Target: flagellar protein FliL from *Shewanella*, possibly a single domain of it.

Target sequence: MAIGSKKIGKLSGLTMVFLAWSAGIFWVGWKSPELFGEPFTAFEPAPKVAQFYPLEKFIFSVPGKDTSHYLLLEMALKSRSDDAANIIRDADPLIKNALMKMFSQKEYEELHASHQLELLQTEAQVLLATVLTENNFSIELDDVLFTRMVIQ

Starting binder, the first reference: DEVPIFMYFFDLEKELPRSYVAYERRRPDGGVYEIDVYVRGSVEEAAEALADLARELGYEVEIERRSDGTIVVRKRRDGRVVARYRVRRA

Computed backbone of the complex, before any changes:
């Protein structure tokens, strides 16, 4: 039904202004995080980039069939955790102790093949992740990479 | 008998492994151990790794670079040479 008063014309204009204003407020509210610099992902952390944290070298004596061998090992820990450097530094004695125990059970035949390196890296990653968690270090250990290995 | 020496390097930037198997042949005379090391890769990396291991074990180490690309690593104890590695490209 058409409303045939001049009041209708004013009311229609006012209603359109309210609708435009409300839509604008709703749109600003929907876009508010972007428009006002508030992070859209305020409760979602930024993507983390994994970094490498080299450890000091290790020397182990490794039994072989006829003689003892010496192992020089350098490695890096791969982590995307924000304070990984601090955690790795603070946990250095635990990391060293765990790795020394792990390699003390190894023999020359287990260490000198390329396919065995991947298995050893996985074993070290699992071990260090477990040890760090058990000692209340909050770190995401993505990988353990051997960067230099010499068995002589 | 030849005894293998295993060497492994991983380039963190390229994420590429490099591995070497080298063979040592020891002198039976009991004097200076003479070791030939043949490397399918960087002779410099291999020689540095052998030198580093020897230093960590307490030896004095001398490195000689020859014009043919061979690197000689000498291990000393108490002023006497006890081993000499000749590191060459395979």
């Amino acid at each position: 039904m058409a409303i045939g008063s001049k009041k209708i014309g004013k009311l229609s204009g006012l209603t359109m202004v309210f609708l435009a204003w409300s839509a604008g407020i709703f749109w600003v509210g929907w876009k508010s995080p972007e428009l006002f610099g508030e992070p859209f992902t305020a409760f979602e952390p930024a993507p983390k980039v994994a970094q490498f944290y080299p450890l000091e070298k290790f020397i182990f004596s490794v039994p072989g069939k006829d003689t003892s061998h010496y192992l020089l090992l350098e490695m890096a820990l791969k982590s995307r955790s924000d304070d990984a450097a601090n955690i790795i530094r603070d946990a250095d004695p635990l990391i060293k102790n765990a790795l020394m125990k792990m390699f003390s059970q190894k023999e020359y035949e287990e260490l000198h093949a390329s396919h065995q390196l991947e298995l050893l890296q996985t074993e070290a990653q699992v071990l260090l992740a477990t040890v760090l968690t058990e000692n209340n270090f909050s770190i995401e250990l993505d990988d353990v990479l051997f960067t230099r290995m010499v068995i002589q | 008998d030849e005894v293998p020496i295993f060497m492994y390097f991983f380039d963190l930037e390229k994420e590429l492994p490099r591995s070497y198997v080298a063979y040592e042949r020891r002198r039976p005379d009991g004097g200076v151990y003479e070791i030939d090391v043949y490397v399918r890769g960087s002779v410099e990396e291999a020689a540095e790794a052998l030198a580093d291991l020897a230093r960590e074990l307490g030896y004095e180490v001398e490195i000689e670079r020859r014009s043919d690309g061979t690197i000689v690593v000498r291990k000393r104890r108490d002023g006497r040479v006890v081993a000499r590695y000749r590191v060459r490209r395979a």

All structures and binding outcomes given here were computed by a model; none was measured in an assay.

## Glu15Arg + Leu50Phe

Glu15Arg + Leu50Phe was evaluated for its effect on binding to the target, and the predicted call was strongly unfavorable. In the reference, binder Glu15 (strand 2) lay at the edge of the interface, near target Phe52, and binder Leu50 (helix 1) made only slight contact with target Val150 and Gln152. The model reached no reliable placement for the variant, so the new contacts could not be read. Arg15 reversed a charge and Phe50 added bulk, but the contacts do not show which mattered. The reference was retained.

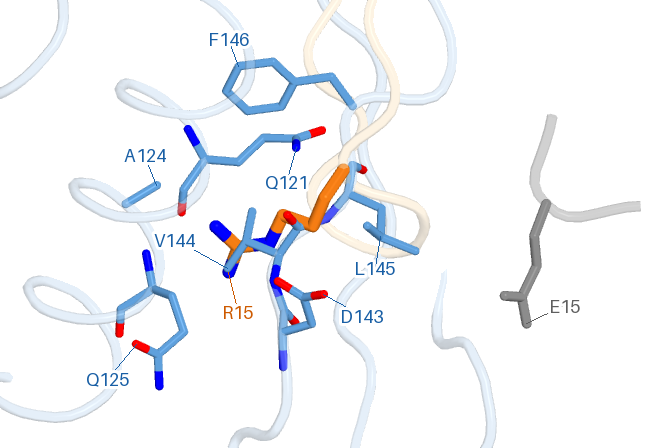
Close-up of Glu15Arg, laid onto the earlier design's pose, with the old side chain in gray, the new one in orange and target residues including Leu145 and Phe146 in blue. The close-ups each come from a single predicted structure, whose polar contacts are dashed; the description keeps to bonds found in a majority of the models.

## Ile5Tyr + Glu56Tyr

It is Ile5Tyr + Glu56Tyr whose predicted consequences for binding are reported here: binding worsened by a large margin. Binder Ile5 (strand 1) had packed against target Gln152. Binder Glu56 (helix 1) had packed on target Lys57 and Ile59 and formed a salt bridge with Lys57. The variant's pose was too uncertain to show what replaced these contacts. Tyr56 carries no negative charge to pair with the lysine, which may have contributed, although Ile5Tyr was not tested separately. The reference stood.

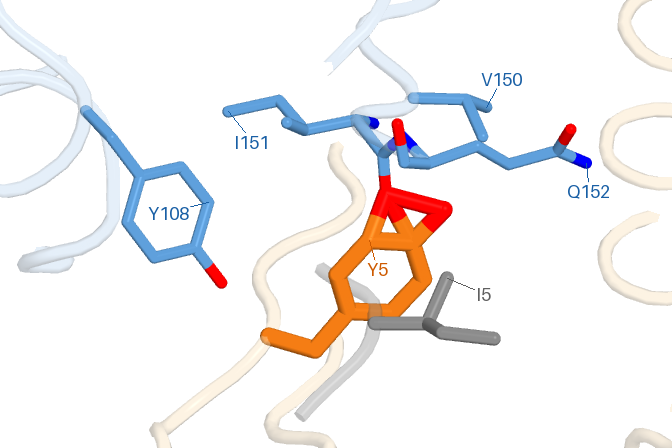
Close-up of Ile5Tyr with target residues Tyr108, Val150, Ile151 and Gln152.

## Ser19Tyr + Ala49Leu

Entry for the Ser19Tyr + Ala49Leu variant: predicted to be an impaired binder, by a plain margin. Binder Ser19 (strand 2) had no steady contact with the target, while Ala49 (helix 1) only grazed target Leu72, Arg148 and Val150. Both substitutions introduced much larger side chains. Crowding at Ala49, close to the target surface, is a possible cause, but no dependable pose was available to confirm it. The reference did not change.

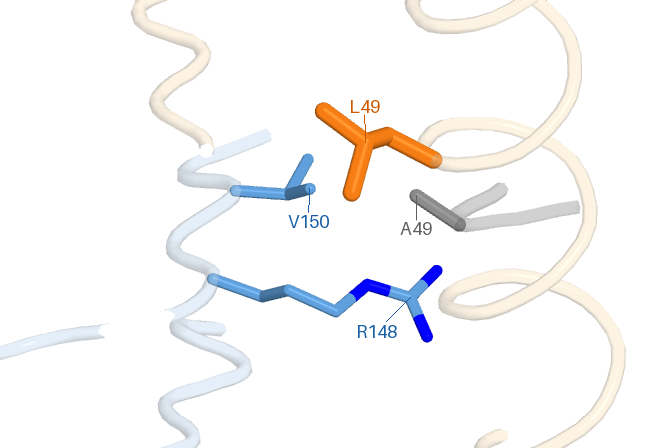
Close-up of Ala49Leu with target residues Arg148 and Val150.

## Phe6Leu + Glu48Ile

Per the model, Phe6Leu + Glu48Ile probably impaired recognition of the target, again by a plain margin. Binder Phe6 (strand 1) had packed on target His112, Leu117, Met149 and Ile151, and its backbone was hydrogen-bonded to that of Ile151. Binder Glu48 (helix 1) had made marginal contact with target Arg148. Leu6 remained hydrophobic but lost the aromatic ring, and Ile48 lost a negative charge near an arginine. Either change could have cost affinity in the model; without a trustworthy pose they cannot be separated. The earlier reference was kept.

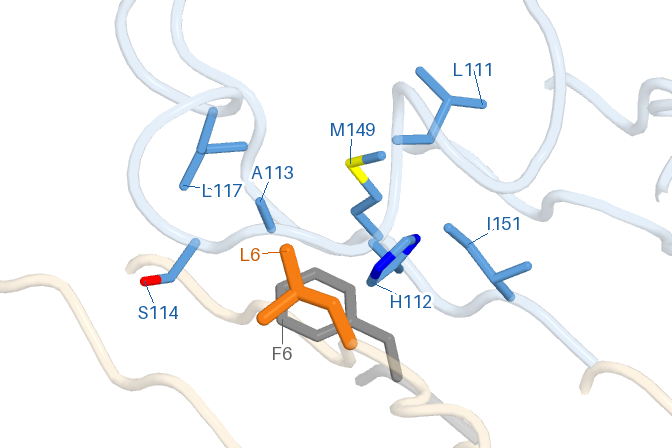
Close-up of Phe6Leu with target residues including His112, Leu117, Met149 and Ile151.

## Phe6Tyr + Leu53Lys

Predicted engagement of the target by the Phe6Tyr + Leu53Lys variant waned sharply. Phe6 occupied the largely hydrophobic site described above, and binder Leu53 (helix 1) had packed on target Tyr70, Leu72 and Gln152. Tyr6 kept the ring but added a hydroxyl, whereas Lys53 placed a positive charge where a greasy side chain had been. The lysine seems the more disruptive change on chemical grounds, but the pair was tested only together and its pose was unresolved. The reference remained in place.

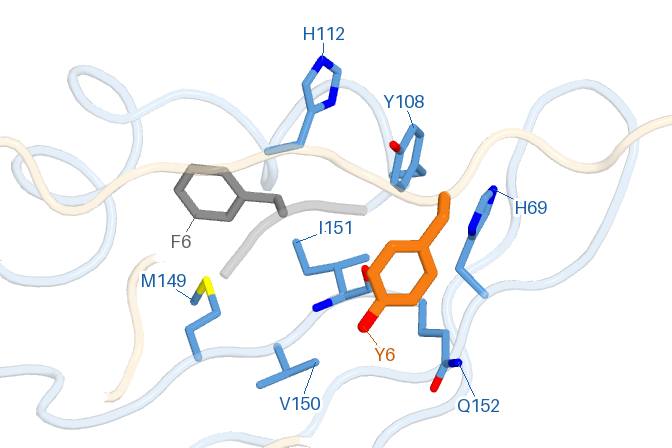
Close-up of Phe6Tyr, laid onto the earlier design's pose, with target residues including His112, Met149 and Ile151.

## Leu53Ile + Glu56Leu

Leu53Ile + Glu56Leu was evaluated for its effect on binding to the target, and the predicted call was strongly favorable. Both positions lie on helix 1 of the binder. Residue 53 gave up its packing on target Tyr70 but kept Leu72 and Gln152 and gained Ile59 and Val150. Residue 56 still packed on target Lys57 and Ile59, now without the salt bridge to Lys57. The binder also shifted in its predicted pose. Greater hydrophobic contact may have outweighed the lost charge pair, though the gain belongs to the two substitutions jointly. This variant became the new reference, carrying Ile53 and Leu56.

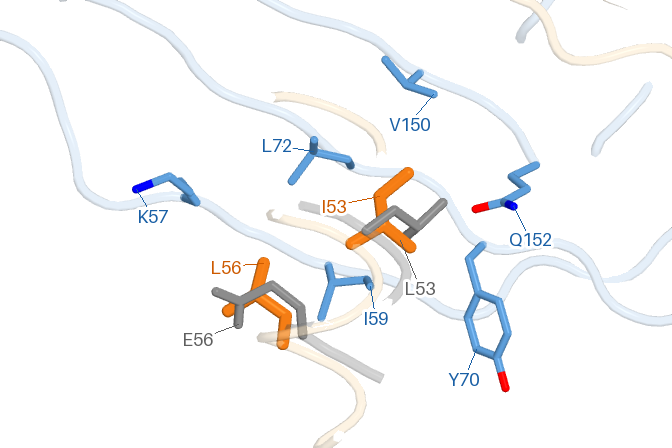
Close-up of Leu53Ile and Glu56Leu with target residues Lys57, Ile59, Tyr70, Leu72, Val150 and Gln152.

## Phe9Asn + Leu50Met

It is Phe9Asn + Leu50Met whose predicted consequences for binding are reported here: binding worsened greatly. Binder Phe9 (strand 1) had packed against target Arg148, and Leu50 (helix 1) had only light contact with target Gln152. Asn9 is smaller, polar and not aromatic, so it offers less surface to lie against the arginine. That is a plausible reason for the loss, but the variant's own contacts were not resolved. The reference with Ile53 and Leu56 was retained.

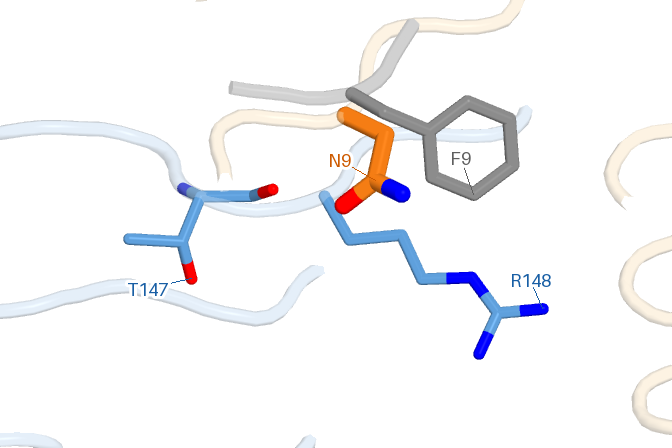
Close-up of Phe9Asn with target residues Thr147 and Arg148.

## Phe10Tyr + Leu12Ile

Entry for the Phe10Tyr + Leu12Ile variant: predicted to be an improved binder, by a plain margin. Binder residue 10 (strand 1) kept its packing on target Thr147 and its backbone hydrogen bond with that residue, and added contact with Leu145. Residue 12, in the loop that follows, kept target Phe52 and Thr147 and also gained Leu145. The pose shifted, and binder Tyr8 no longer packed on target Phe146. The added contact with Leu145 probably compensated for that loss, with credit shared between the substitutions. The variant became the reference, adding Tyr10 and Ile12 to Ile53 and Leu56.

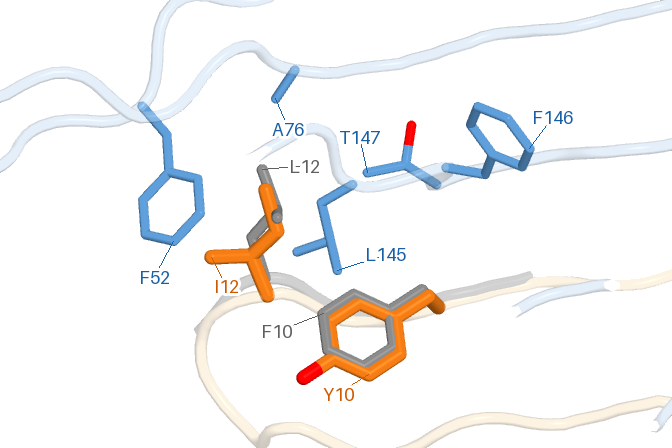
Close-up of Phe10Tyr and Leu12Ile with target residues Phe52, Ala76, Leu145, Phe146 and Thr147.

## Ile12Asn + Asp52Tyr

Per the model, Ile12Asn + Asp52Tyr probably impaired recognition of the target, and severely. Ile12 had packed on target Phe52, Leu145 and Thr147. Binder Asp52 (helix 1) had formed salt bridges with both Lys57 and Arg148 of the target. Asn12 put a polar group into a mostly hydrophobic contact, and Tyr52 removed the negative charge facing two basic residues. Both changes are expected to be unhelpful, but their shares cannot be assigned, and no clear pose emerged. The reference was unchanged.

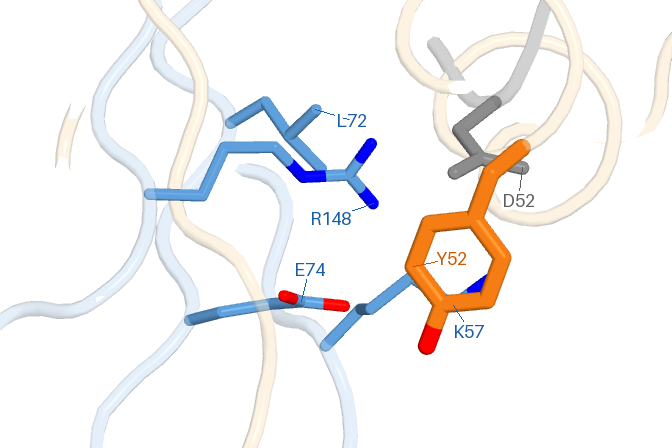
Close-up of Asp52Tyr, laid onto the earlier design's pose, with target residues Lys57, Leu72, Glu74 and Arg148.

## Ile53Arg + Tyr85Ala

Predicted engagement of the target by the Ile53Arg + Tyr85Ala variant waned sharply. Here the new contacts could be read. Ile53 had packed on target Ile59, Leu72, Val150 and Gln152; Arg53 retained only a hydrogen bond to Gln152. Binder Tyr85 (strand 6) had hydrogen-bonded to the same glutamine, and Ala85 made no steady contact. Packing elsewhere also fell away: Phe6 from target Tyr108, Tyr8 from Met149 and Asp52 from Lys57. A charged side chain at 53 probably could not replace the lost hydrophobic packing. The reference was kept.

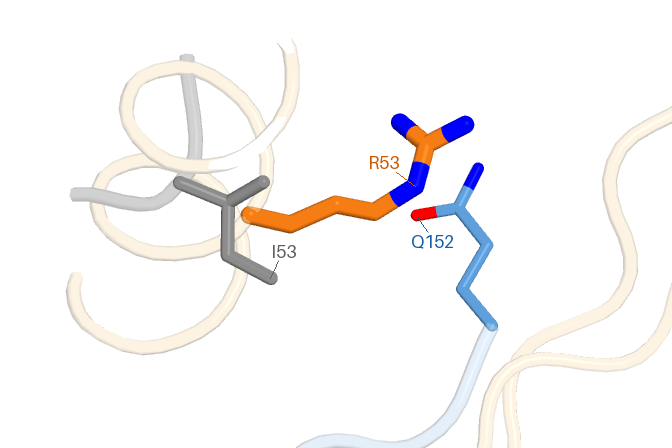
Close-up of Ile53Arg, with the old binder laid onto the new pose, showing target residue Gln152.

## Tyr10Leu + Tyr85Phe

Tyr10Leu + Tyr85Phe was evaluated for its effect on binding to the target, and the predicted call was strongly unfavorable. Tyr10 had packed on target Leu145 and Thr147 and paired with Thr147 through its backbone, while Tyr85 had hydrogen-bonded to target Gln152. Leu10 lacked an aromatic ring, and Phe85 lacked the hydroxyl needed for a side-chain hydrogen bond. Either loss could have mattered; the model gave no firm pose with which to decide. The reference stood.

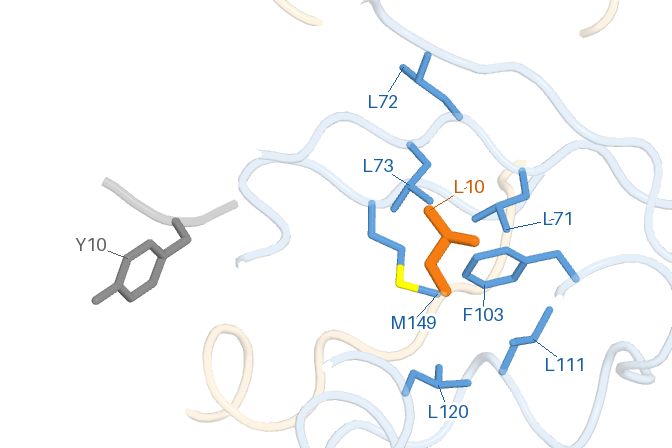
Close-up of Tyr10Leu, laid onto the earlier design's pose, with target residues including Leu72, Leu120 and Met149.

## Asp52Ala + Leu57Tyr

It is Asp52Ala + Leu57Tyr whose predicted consequences for binding are reported here: binding worsened by a wide margin. Asp52 had bridged target Lys57 and Arg148, and binder Leu57 (helix 1) had packed on target Ile59 and Tyr70. Ala52 could not form a salt bridge, which offers a simple partial explanation. Tyr57 was bulkier and more polar than leucine, but its effect was not isolated and its contacts remained unclear. The reference did not change.

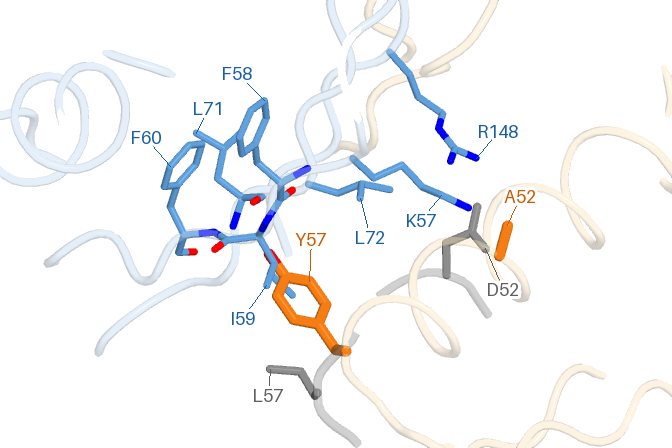
Close-up of Asp52Ala and Leu57Tyr, laid onto the earlier design's pose, with target residues including Lys57, Ile59 and Arg148.

## Ile5Phe + Ile53Val

Entry for the Ile5Phe + Ile53Val variant: predicted to be a severely impaired binder. Phe5 kept its packing on target Gln152 and gained Ile151. Val53, however, retained only Leu72, losing Ile59, Val150 and Gln152. Phe6 also lost contact with target Tyr108, and Asp52 no longer packed on Lys57. Valine is slightly smaller than isoleucine, which fits the reduced reach at 53, and the gain at residue 5 evidently did not offset the combined losses. The earlier reference was retained.

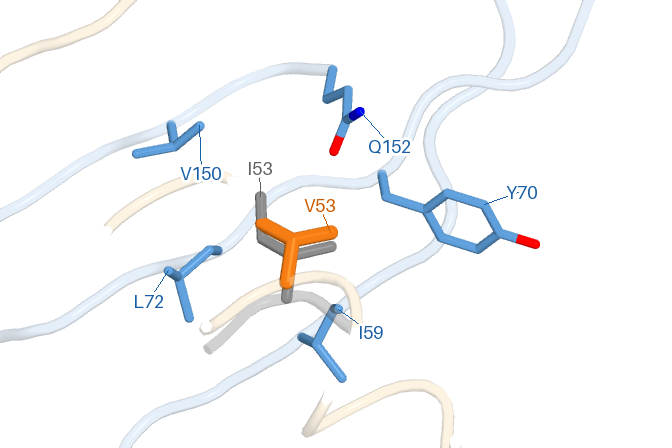
Close-up of Ile53Val with target residues Ile59, Tyr70, Leu72, Val150 and Gln152.

## Ile5Ser + Asp52Glu

Per the model, Ile5Ser + Asp52Glu probably impaired recognition of the target, again severely. Ile5 had packed on target Gln152, and Asp52 had bridged Lys57 and Arg148. Ser5 was smaller and polar, so it offered less hydrophobic surface. Glu52 preserved the negative charge on a longer side chain, so loss of charge cannot explain this result. With the pose unresolved, the contribution of each substitution stays open. The reference remained.

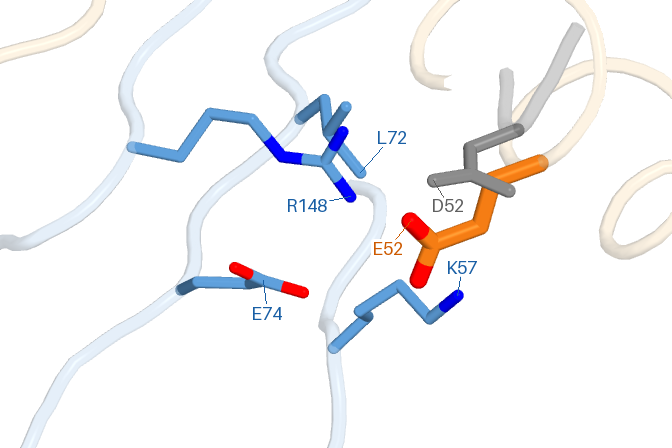
Close-up of Asp52Glu, laid onto the earlier design's pose, with target residues Lys57, Leu72, Glu74 and Arg148.

## Ile12Trp + Ile53Gln

Predicted engagement of the target by the Ile12Trp + Ile53Gln variant waned sharply. Ile12 had packed on target Phe52, Leu145 and Thr147, and Ile53 on Ile59, Leu72, Val150 and Gln152. Trp12 was hydrophobic but far larger, while Gln53 was polar in a largely hydrophobic setting. Excess size at one site and polarity at the other are both reasonable suspects, though no reliable placement was obtained. The reference was kept.

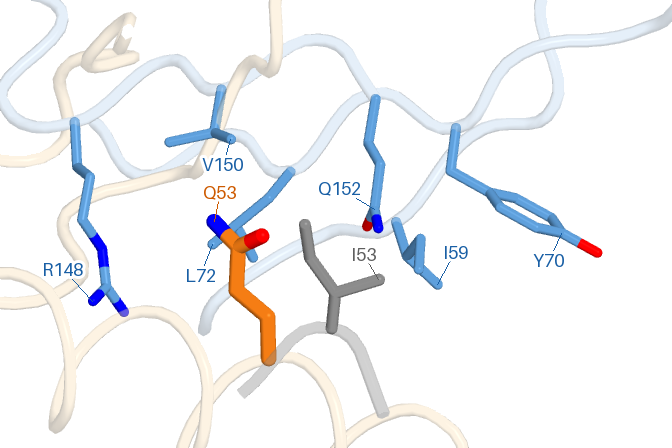
Close-up of Ile53Gln, laid onto the earlier design's pose, with target residues including Ile59, Leu72, Val150 and Gln152.

## Pro4Leu + Tyr8Ile

Pro4Leu + Tyr8Ile was evaluated for its effect on binding to the target, and the predicted call was strongly unfavorable. Binder Pro4 (strand 1) had only brushed target Tyr108 and Ile151. Tyr8, on the same strand, had packed on Leu117 and Met149 and shared a backbone hydrogen bond with Met149. Ile8 removed the aromatic ring, which may have reduced packing there, but the variant's contacts could not be established and Pro4Leu was not separated from it. The reference was retained.

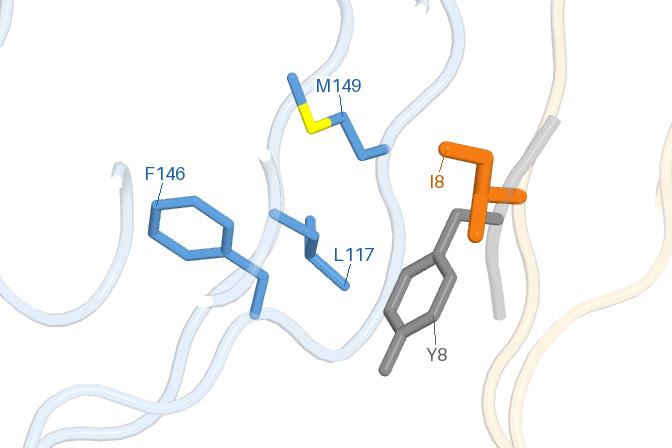
Close-up of Tyr8Ile, laid onto the earlier design's pose, with target residues Leu117, Phe146 and Met149.

## Final design

The best design overall was the reference carrying Phe10Tyr, Leu12Ile, Leu53Ile and Glu56Leu, predicted to bind far better than the starting binder.

Final binder sequence: DEVPIFMYFYDIEKELPRSYVAYERRRPDGGVYEIDVYVRGSVEEAAEALADIARLLGYEVEIERRSDGTIVVRKRRDGRVVARYRVRRA

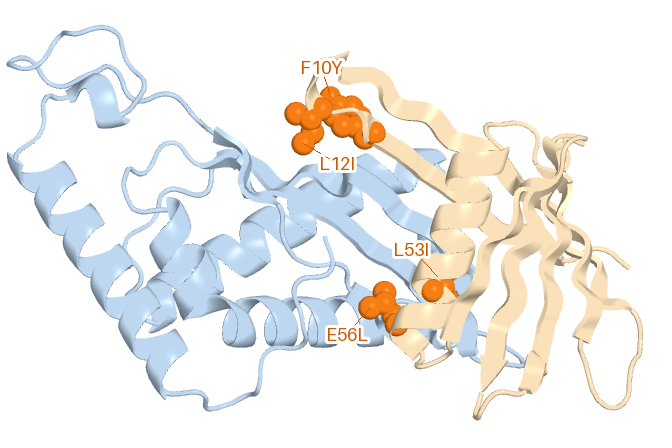
The whole final complex, with the target in pale blue, the binder in pale orange and the side chains that differ from the start as orange spheres.

## What the target favors

The predictions favor a binder that lays strand 1 along target residues 147 to 151 and covers the neighboring hydrophobic surface with helix 1. Every substitution was tested in a pair, so these lessons are tentative for any single position.

On strand 1, aromatic side chains at 6, 8, 9 and 10 are favored: variants that removed a ring at any of them fared worse. Tyrosine at 10 was part of an improvement, whereas tyrosine at 6 appeared in a losing pair. Isoleucine remained the best choice at 5. Position 12 seems to need a mid-sized hydrophobic residue; isoleucine was favored, while asparagine and tryptophan appeared in weaker variants.

On helix 1, position 53 gives the most consistent signal. Isoleucine was favored over leucine as part of a pair, and every variant with lysine, arginine, glutamine or valine there was predicted to be far worse. Leucine suits 56 and 57, beside target Ile59. Aspartate is favored at 52, facing target Lys57 and Arg148; even glutamate appeared in a losing pair. Tyrosine at 85, which hydrogen-bonds to target Gln152, is best left alone.

The main things to avoid are polar or charged side chains at 12 and 53, loss of the acid at 52, and loss of the aromatic residues on strand 1. Added bulk at 49 or 50 also lacks support, although the contacts do not explain why.